Interviewer: How does an antibody hold a surface crowded with arginines and histidines? That is the problem posed by this DUF4258 domain-containing protein from Candidatus Daviesbacteria.

Target: MKIVFTDHLLTRLKQRKISRNIVKEIFNQSLENYWDNLRNRHIVIGEVLYQGKYRKVMVAYDIIEKRIEAVTIHPITETEIKHRLQSGRWNYEKSKRKES

Starting antibody Fv: VH: QVQLVQSGAELKKPGASVKLSCKASGYTFTKYSISWVKQATGQGLEWIGEIIPAYDKAYYNEKFKGRATLTADKSTSTAYMELRSLRSEDSAVYFCARFGGREPGIIWGTGTTVTVSS VL: DIQMTQSPSSLSASVGDRVTITCKASDHIYDDLAWYQQKPGQAPRLLISGASNLATGVPSRFSGSGTGKDYTLTISSLQPEDFATYYCQQLRRPPYTFGGGTKVEIK

Predicted complex (target, then binder):
């Protein structure tokens, strides 16, 4: 499935001096996949070099007409992931790239 | 239908305690946390804390630690908030809410008015 | 803790006016923001979740925008039923703090 970037995300990546390749790498890894009940969006997590530190980074995305539309990127900690799962904000989900 | 139904109004004297209830229906109670929110008359909204029923784990706003206790009874699908050593500034409407849910998303309870007067 | 600064604290407007309310977070909240409407004696009503997602049953004259730390609620054409107090809330991490509110009054 082709990955496209929202104008919002492109602006954010430019402001933070983050390569688009980091987003693609996160999708290629697809280490963890969730649904976010607050944003009504899919979540993919990879482990990448982000702003000088190797860490888990999430990308929030939509699936629109057989395309993956990446919307938001930010780092996330194991403690934050645990809390989102325990509070019910996030649910486990299968990787969406494999469904194409 | 997802609902959060709260207990009725409370009139208390300074120094007393109150325990408010929030009964959940229409969803699996243990899947989602329940938050508590204070609103003094004519004032804004303050997040007090949340209870995660499945893990019996509470998180508190530092402002309310030591005064509020959040619990849940899984057998009755009911969340509770206890406020101790009541003062006049505790007079407010207290809401429960589910902020992390799915279909519907964010749901607020009906609210409980607490009045603390001598 | 993430602080939410909401402005203005109040405004007067006429039916048909475009109304803009802003919230600024003290740290990045990455679209983890909700907007609420509250009328006297009622629980808050969800208008927008995830910064821009209109809740079911909310009129399309309401919209949300913004990124990072800076978020805006817009009412494109104010109606008589829109006179209320509006709040933002960050849902990025506990404590889930609210903005101070904006009271929208009839001019």
């Amino acid at each position: 499935m082709k990955i496209v970037f929202t104008d919002h995300l492109l602006t954010r990546l430019k402001q933070r001096k983050i390569s688009r390749n980091i987003v693609k790498e996160i999708f290629n890894q697809s280490l963890e996949n969730y649904w976010d009940n607050l944003r009504n969006r899919h979540i993919v997590i990879g482990e990448v070099l982000y702003q000088g530190k190797y860490r888990k980074v999430m990308v929030a995305y939509d699936i629109i007409e057989k395309r993956i539309e990446a919307v938001t990127i930010h780092p996330i900690t194991e403690t934050e992931i645990k809390h989102r799962l325990q509070s019910g904000r996030w649910n486990y989900e299968k990787s969406k790239r494999k469904e194409s | 239908q997802v609902q959060l139904v709260q207990s009725g109004a409370e009139l208390k004297k300074p120094g007393a305690s109150v325990k408010l209830s929030c009964k959940a229906s229409g969803y699996t109670f243990t899947k989602y946390s329940i938050s508590w929110v204070k609103q003094a008359t004519g004032q804004g909204l303050e997040w007090i804390g949340e209870i995660i029923p499945a893990y019996d784990k509470a998180y508190y706003n530092e402002k309310f630690k030591g005064r509020a206790t959040l619990t849940a009874d899984k057998s009755t699908s009911t969340a509770y908030m206890e406020l101790r050593s009541l003062r006049s500034e505790d007079s407010a409407v207290y809401f429960c809410a589910r902020f992390g849910g799915r279909e519907p998303g964010i749901i607020w309870g009906t609210g409980t008015t607490v009045t603390v007067s001598s | 803790d993430i602080q939410m600064t909401q402005s203005p604290s109040s405004l007067s407007a006429s039916v048909g006016d475009r109304v803009t309310i802003t919230c600024k977070a003290s740290d990045h909240i990455y679209d983890d923001l909700a907007w609420y409407q509250q009328k006297p004696g009622q629980a808050p009503r969800l208008l927008i979740s995830g910064a821009s997602n209109l809740a079911t049953g909310v009129p399309s004259r309401f919209s949300g925008s913004g990124t990072g730390k800076d978020y805006t609620l817009t009412i494109s054409s104010l109606q008589p039923e829109d006179f209320a107090t509006y709040y933002c809330q960050q849902l990025r991490r506990p404590p889930y703090t609210f903005g101070g509110g904006t009271k929208v009054e009839i001019k």

Designer: Such side chains offer charge, hydrogen bonds and flat faces for packing. Every structure and binding effect here is computed, not measured. Numbering runs sequentially along each chain; antibody residues are marked heavy or light, and all others are the target's.

Interviewer: Would mutating light aspartate 31 to glutamine, in CDR-L1, hurt the antibody's grip?

Designer: No, predicted binding holds steady. Aspartate grazes His8 and Thr72, whereas glutamine packs against His8 and hydrogen-bonds to Thr72. Light Asp32 meanwhile loses its salt bridge to Arg84. The starting design stays.

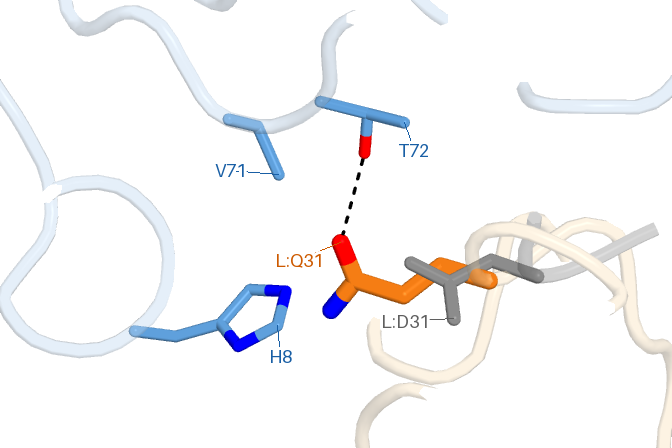
Light aspartate 31 to glutamine near His8 and Thr72, with the old side chain gray, the new orange and target residues blue. Each close-up shows one of several predicted models, with close polar atoms joined by dashes; a bond that most other predictions lack is treated as absent in the text.

Interviewer: How is recognition affected by heavy tyrosine 32 to tryptophan, heavy tyrosine 55 to phenylalanine, light tyrosine 30 to isoleucine and light aspartate 32 to isoleucine?

Designer: Predicted recognition suffers badly, and no reliable pose emerges. The original residues touch Gly88, Gln86, His74 and several arginines, but blame cannot be divided among four mutations.

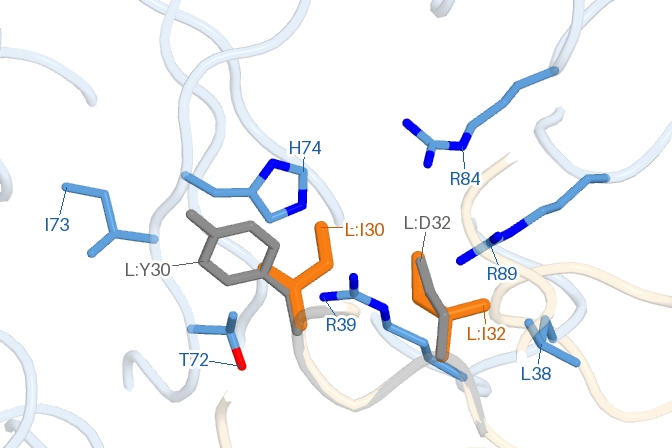
Light tyrosine 30 and aspartate 32 to isoleucine, overlaid on the earlier pose near Arg39, His74 and Arg89.

Interviewer: Before I order light aspartate 32 to serine, does it hurt?

Designer: Yes, modelled binding suffers. This CDR-L1 aspartate forms salt bridges with Arg39, Arg84 and Arg89; serine manages only a hydrogen bond to Arg39. The arginine cluster apparently wants a countercharge here.

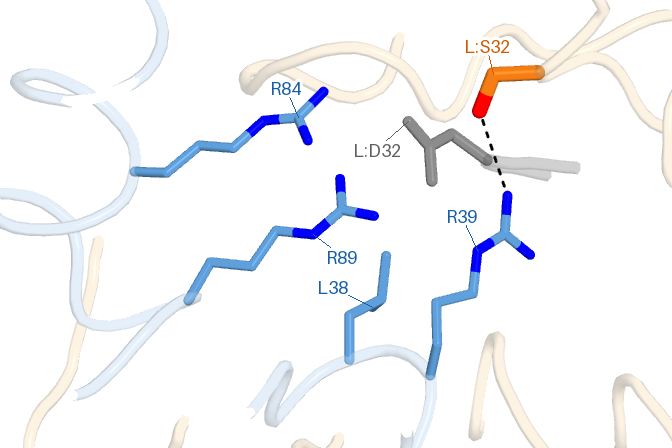
Light aspartate 32 to serine beside Arg39, Arg84 and Arg89.

Interviewer: Which way does binding move with heavy glutamate 50 to leucine, light histidine 28 to glutamine, light tyrosine 30 to lysine and light arginine 92 to tryptophan?

Designer: Sharply downward in the prediction, with a different pose. Light Lys30 pairs with Glu80 and light Trp92 packs on Arg84, but heavy position 50 loses its hydrogen bond to His83.

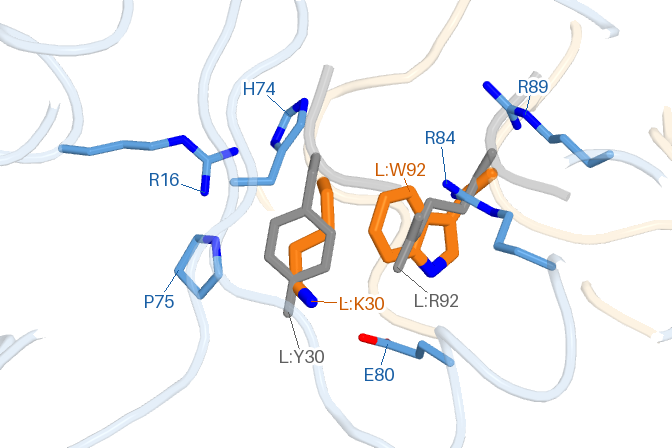
Light tyrosine 30 to lysine and arginine 92 to tryptophan near His74, Glu80 and Arg84, with the old antibody overlaid on the new pose.

Interviewer: Is my colleague right that heavy glutamate 103 to arginine binds more poorly?

Designer: No, it is predicted to bind more strongly, becoming the best design so far. Neither residue at this CDR-H3 position holds a steady target contact, so the effect may be indirect. Heavy Phe99 and Ile106 now pack against Leu38, while light Asp32 loses its Arg84 bridge but escapes the like charge of Asp36.

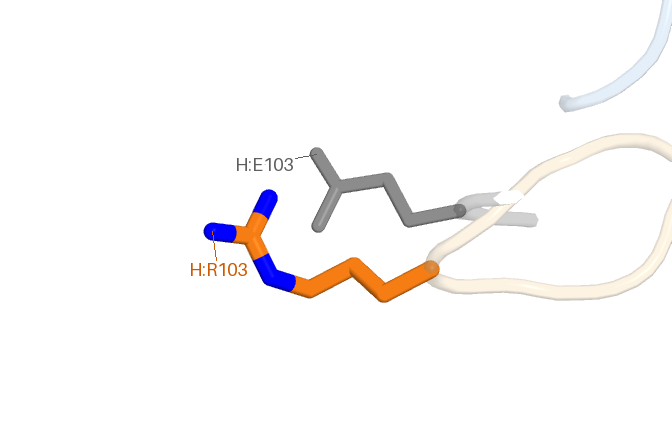
Heavy glutamate 103 to arginine, with no target residue close enough to draw.

Interviewer: Would heavy tyrosine 32 to arginine, light aspartate 32 to glycine, light leucine 91 to glutamine and light tyrosine 96 to proline weaken that design?

Designer: Yes, the predicted loss is large. Heavy Arg32 adds packing on Asn37, but light Gly32 forfeits the Arg39 and Arg89 bridges, and light Gln91 hardly reaches Leu38, where leucine packs. Any of these might contribute.

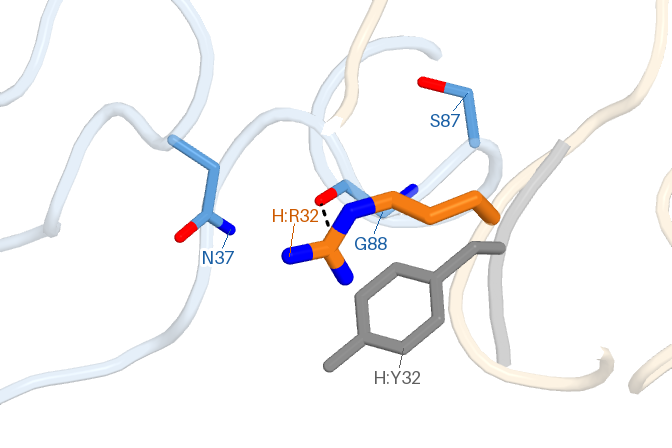
Heavy tyrosine 32 to arginine near Asn37, Ser87 and Gly88.

Interviewer: What does light aspartate 31 to glutamine do in this new background?

Designer: Modelled recognition looks essentially the same. Both residues merely brush Arg39, Val71 and Thr72, so the mutation is not kept.

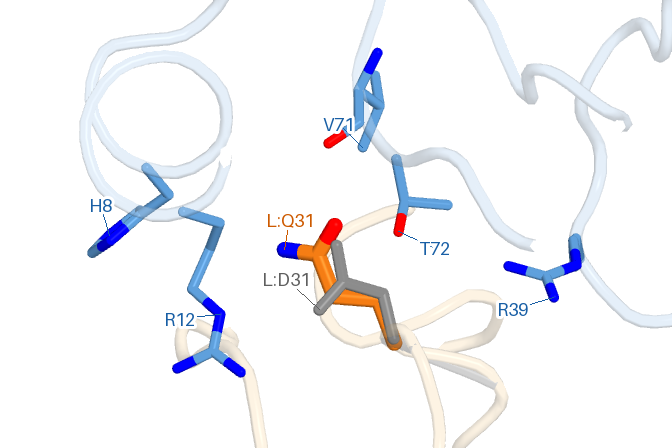
Light aspartate 31 to glutamine near Arg39, Val71 and Thr72.

Interviewer: Would I harm binding by ordering light arginine 92 to tyrosine, in CDR-L3?

Designer: No, it is predicted to help, giving the best design so far. Arginine bridges to Glu80 but sits beside the positive Arg84. Tyrosine keeps the backbone hydrogen bond to Arg84 and packs against His74. Relieved repulsion and new packing probably outweigh the lost bridge.

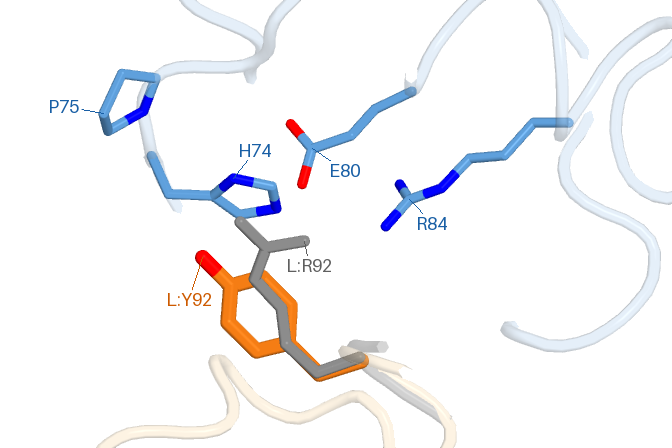
Light arginine 92 to tyrosine near His74, Glu80 and Arg84.

Interviewer: Where do heavy alanine 54 to lysine, heavy isoleucine 106 to proline, light aspartate 31 to glutamine and light tyrosine 92 to methionine push binding?

Designer: Upward, by prediction, and all four carry forward. Light Met92 preserves tyrosine's contacts, and light Gln31 packs against His8 and Thr72. Heavy Lys54 and Pro106 make no lasting contact, the latter giving up Leu38. No single mutation can claim the gain.

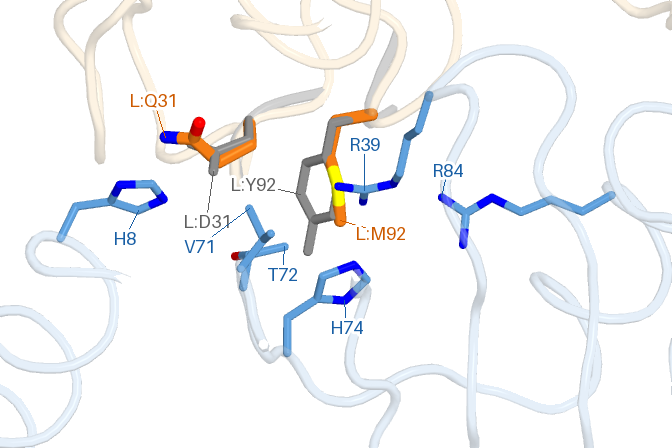
Light tyrosine 92 to methionine and aspartate 31 to glutamine near His8, Thr72, His74 and Arg84.

Interviewer: My colleague expects light methionine 92 to glutamate to bind more poorly. True?

Designer: The prediction agrees. Glutamate gains salt bridges to Arg39 and Arg84 but loses the His74 packing. Charged groups are costly to strip of water, which may explain why neutral bulk fares better here than either charge.

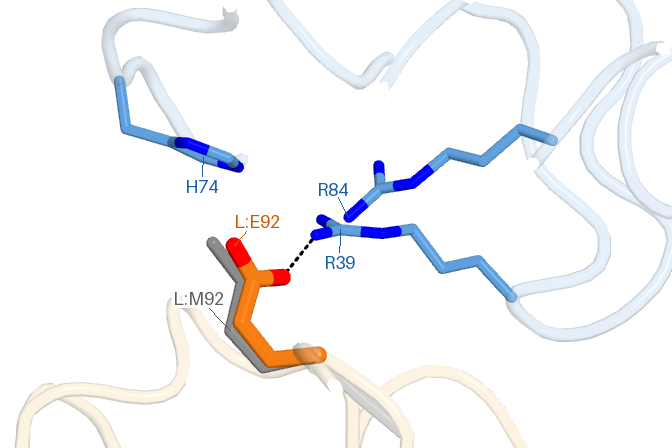
Light methionine 92 to glutamate near Arg39, His74 and Arg84.

Interviewer: Would heavy glutamate 50 to aspartate, heavy tyrosine 55 to phenylalanine, heavy phenylalanine 99 to glycine and light asparagine 53 to valine loosen the grip?

Designer: Yes, greatly in the model, which finds no dependable pose. Shorter aspartate may miss His83, and valine cannot reproduce asparagine's hydrogen bonds to Arg41 and the backbone of Arg39 and Asn40. The cause remains unresolved.

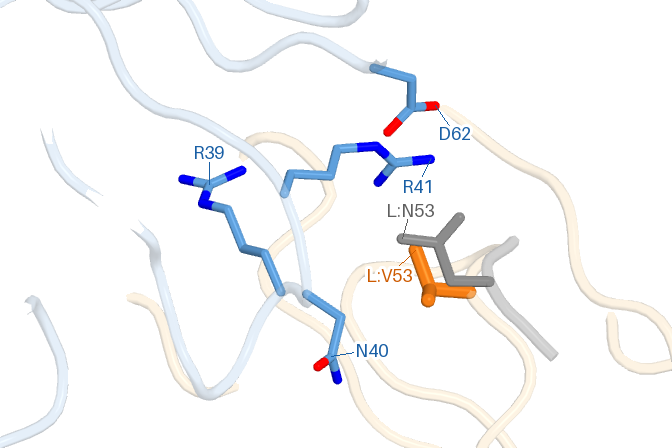
Light asparagine 53 to valine, overlaid on the earlier pose near Arg39, Asn40 and Arg41.

Interviewer: How does light glutamine 31 to asparagine affect recognition?

Designer: It is predicted to change little. The shorter amide gives up packing on His8 and Thr72, suggesting those contacts are dispensable. Glutamine stays.

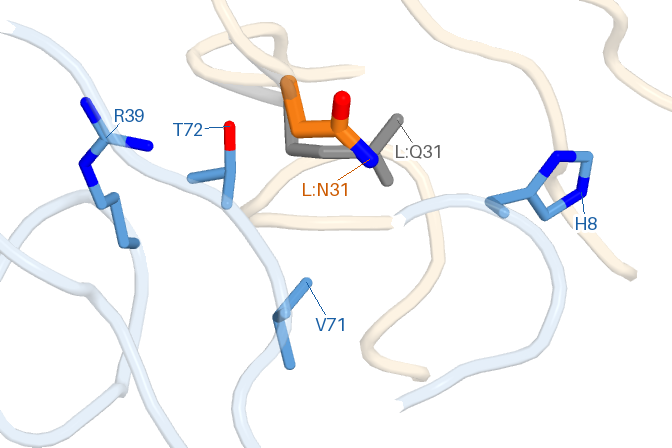
Light glutamine 31 to asparagine near His8, Arg39 and Thr72.

Interviewer: Is there harm in ordering heavy lysine 31 to arginine, light tyrosine 30 to phenylalanine, light glycine 50 to leucine and light tyrosine 96 to glutamine?

Designer: Yes, computed binding suffers severely. Light Phe30 still packs on His74, while light Leu50 presses against Leu38 and Arg39 and loses glycine's backbone hydrogen bond to Arg41. The other two remain marginal contacts. Crowding is plausible, though not isolated.

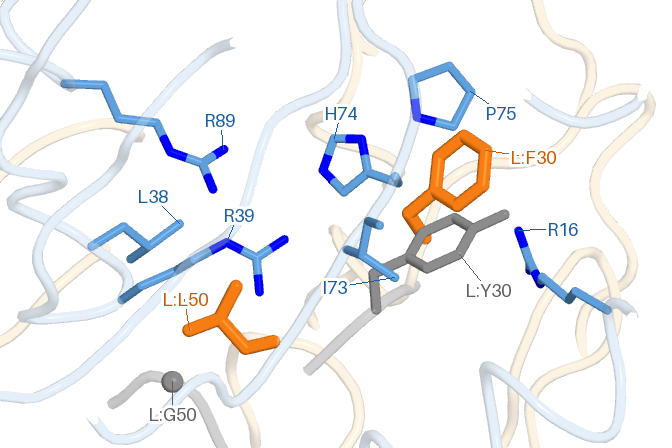
Light tyrosine 30 to phenylalanine and glycine 50 to leucine near Leu38, Arg39 and His74.

Interviewer: In which direction do heavy phenylalanine 99 to alanine, light serine 49 to alanine, light serine 52 to phenylalanine and light methionine 92 to serine take binding?

Designer: Steeply downward, as modelled. Replacing the two serines removes hydrogen bonds to Asn40 and Arg41, and light Ser92 no longer packs on His74. These losses may add up.

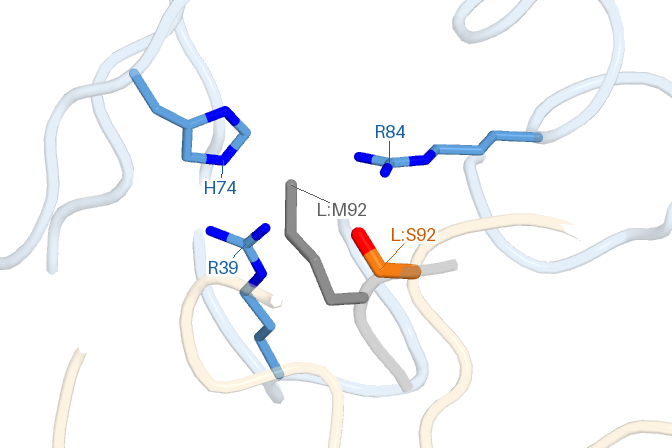
Light methionine 92 to serine near Arg39, His74 and Arg84.

Interviewer: My colleague expects poorer binding from heavy glutamate 50 to tyrosine, heavy arginine 102 to valine, light glycine 50 to tryptophan and light leucine 91 to tryptophan. Do you?

Designer: Yes, this mutant is predicted to be far weaker. The pose shifts, and these positions lose their contacts with His83, Trp35, Arg41 and Arg89. The three new aromatics find other packing, but perhaps cannot fit the original arrangement.

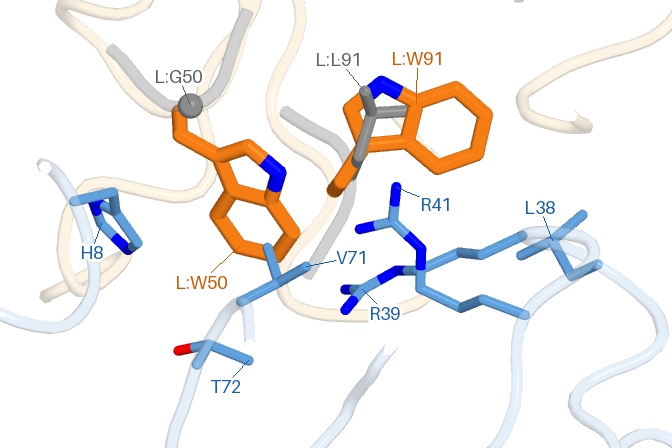
Light glycine 50 and leucine 91 to tryptophan near Leu38, Arg39 and Thr72, with the old antibody overlaid on the new pose.

Interviewer: Would heavy glutamate 50 to leucine alone hurt the grip?

Designer: Yes, predicted binding falls drastically, leaving no trustworthy pose. Leucine cannot make this CDR-H2 glutamate's hydrogen bond to His83. That bond looks like an anchor, consistent with the poor showing of the mutants carrying aspartate or tyrosine here.

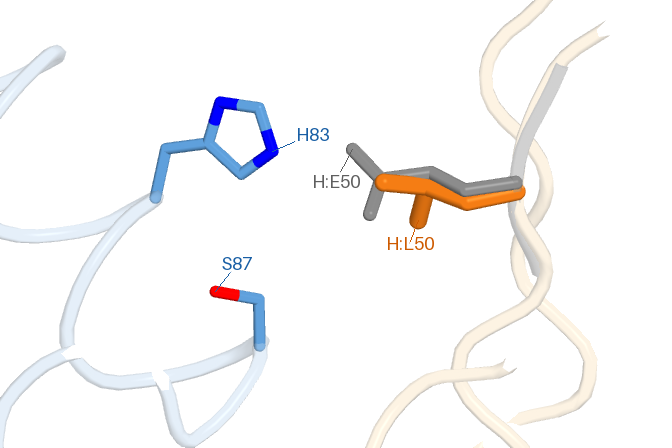
Heavy glutamate 50 to leucine, overlaid on the earlier pose near His83 and Ser87.

Interviewer: What does light glycine 50 to asparagine, in CDR-L2, do to recognition?

Designer: Predicted recognition suffers greatly. Asparagine bonds to the Leu38 backbone and packs on Arg39, but the Arg41 bond disappears, as does light Ser49's bond to Asn40. There seems to be no room for a side chain, which also fits the leucine and tryptophan mutants.

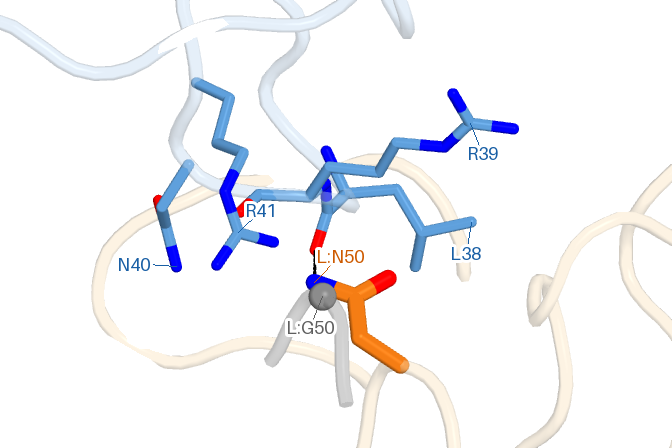
Light glycine 50 to asparagine near Leu38, Arg39, Asn40 and Arg41.

Interviewer: Which design comes out best overall, and what does this target want?

Designer: The one carrying heavy Lys54, Arg103 and Pro106 with light Gln31 and Met92. Its predicted binding is far better than the starting design's, with a confidently modelled interface.

Final design: VH: QVQLVQSGAELKKPGASVKLSCKASGYTFTKYSISWVKQATGQGLEWIGEIIPKYDKAYYNEKFKGRATLTADKSTSTAYMELRSLRSEDSAVYFCARFGGRRPGPIWGTGTTVTVSS VL: DIQMTQSPSSLSASVGDRVTITCKASDHIYQDLAWYQQKPGQAPRLLISGASNLATGVPSRFSGSGTGKDYTLTISSLQPEDFATYYCQQLMRPPYTFGGGTKVEIK

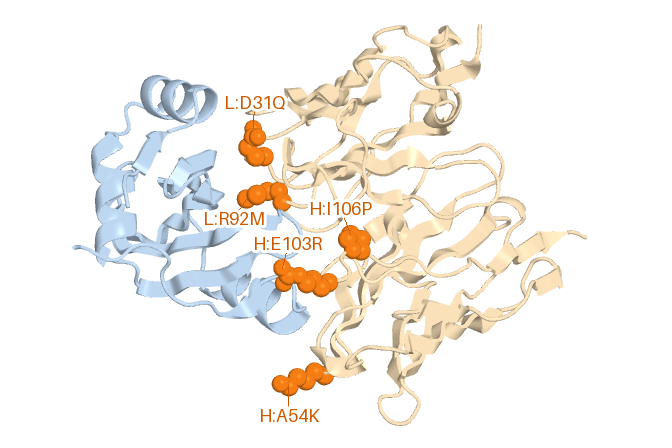
The final complex, with the target pale blue, the antibody pale orange and side chains differing from the start as orange spheres.

Designer: The predictions favor glutamate at heavy 50 for His83, aspartate at light 32 for Arg39 and Arg89, glycine at light 50 beside Arg41, and a sizeable neutral residue at light 92 against His74. They also prefer arginine to glutamate at heavy 103, for unclear reasons, while light 31 is tolerant.

Other contacts are retained without being tested singly. Light Ser49, Ser52 and Asn53 hydrogen-bond along Arg39 to Arg41, light Tyr30 and Leu91 pack on His74 and Leu38, heavy CDR-H1 and CDR-H2 cover Gln86 to Gly88, and heavy Arg102 meets Trp35.

The predictions argue against removing the acids at heavy 50 and light 32, adding bulk at light 50, or putting either charge at light 92. Even on this arginine-rich surface, an extra salt bridge can be a poor trade for packing.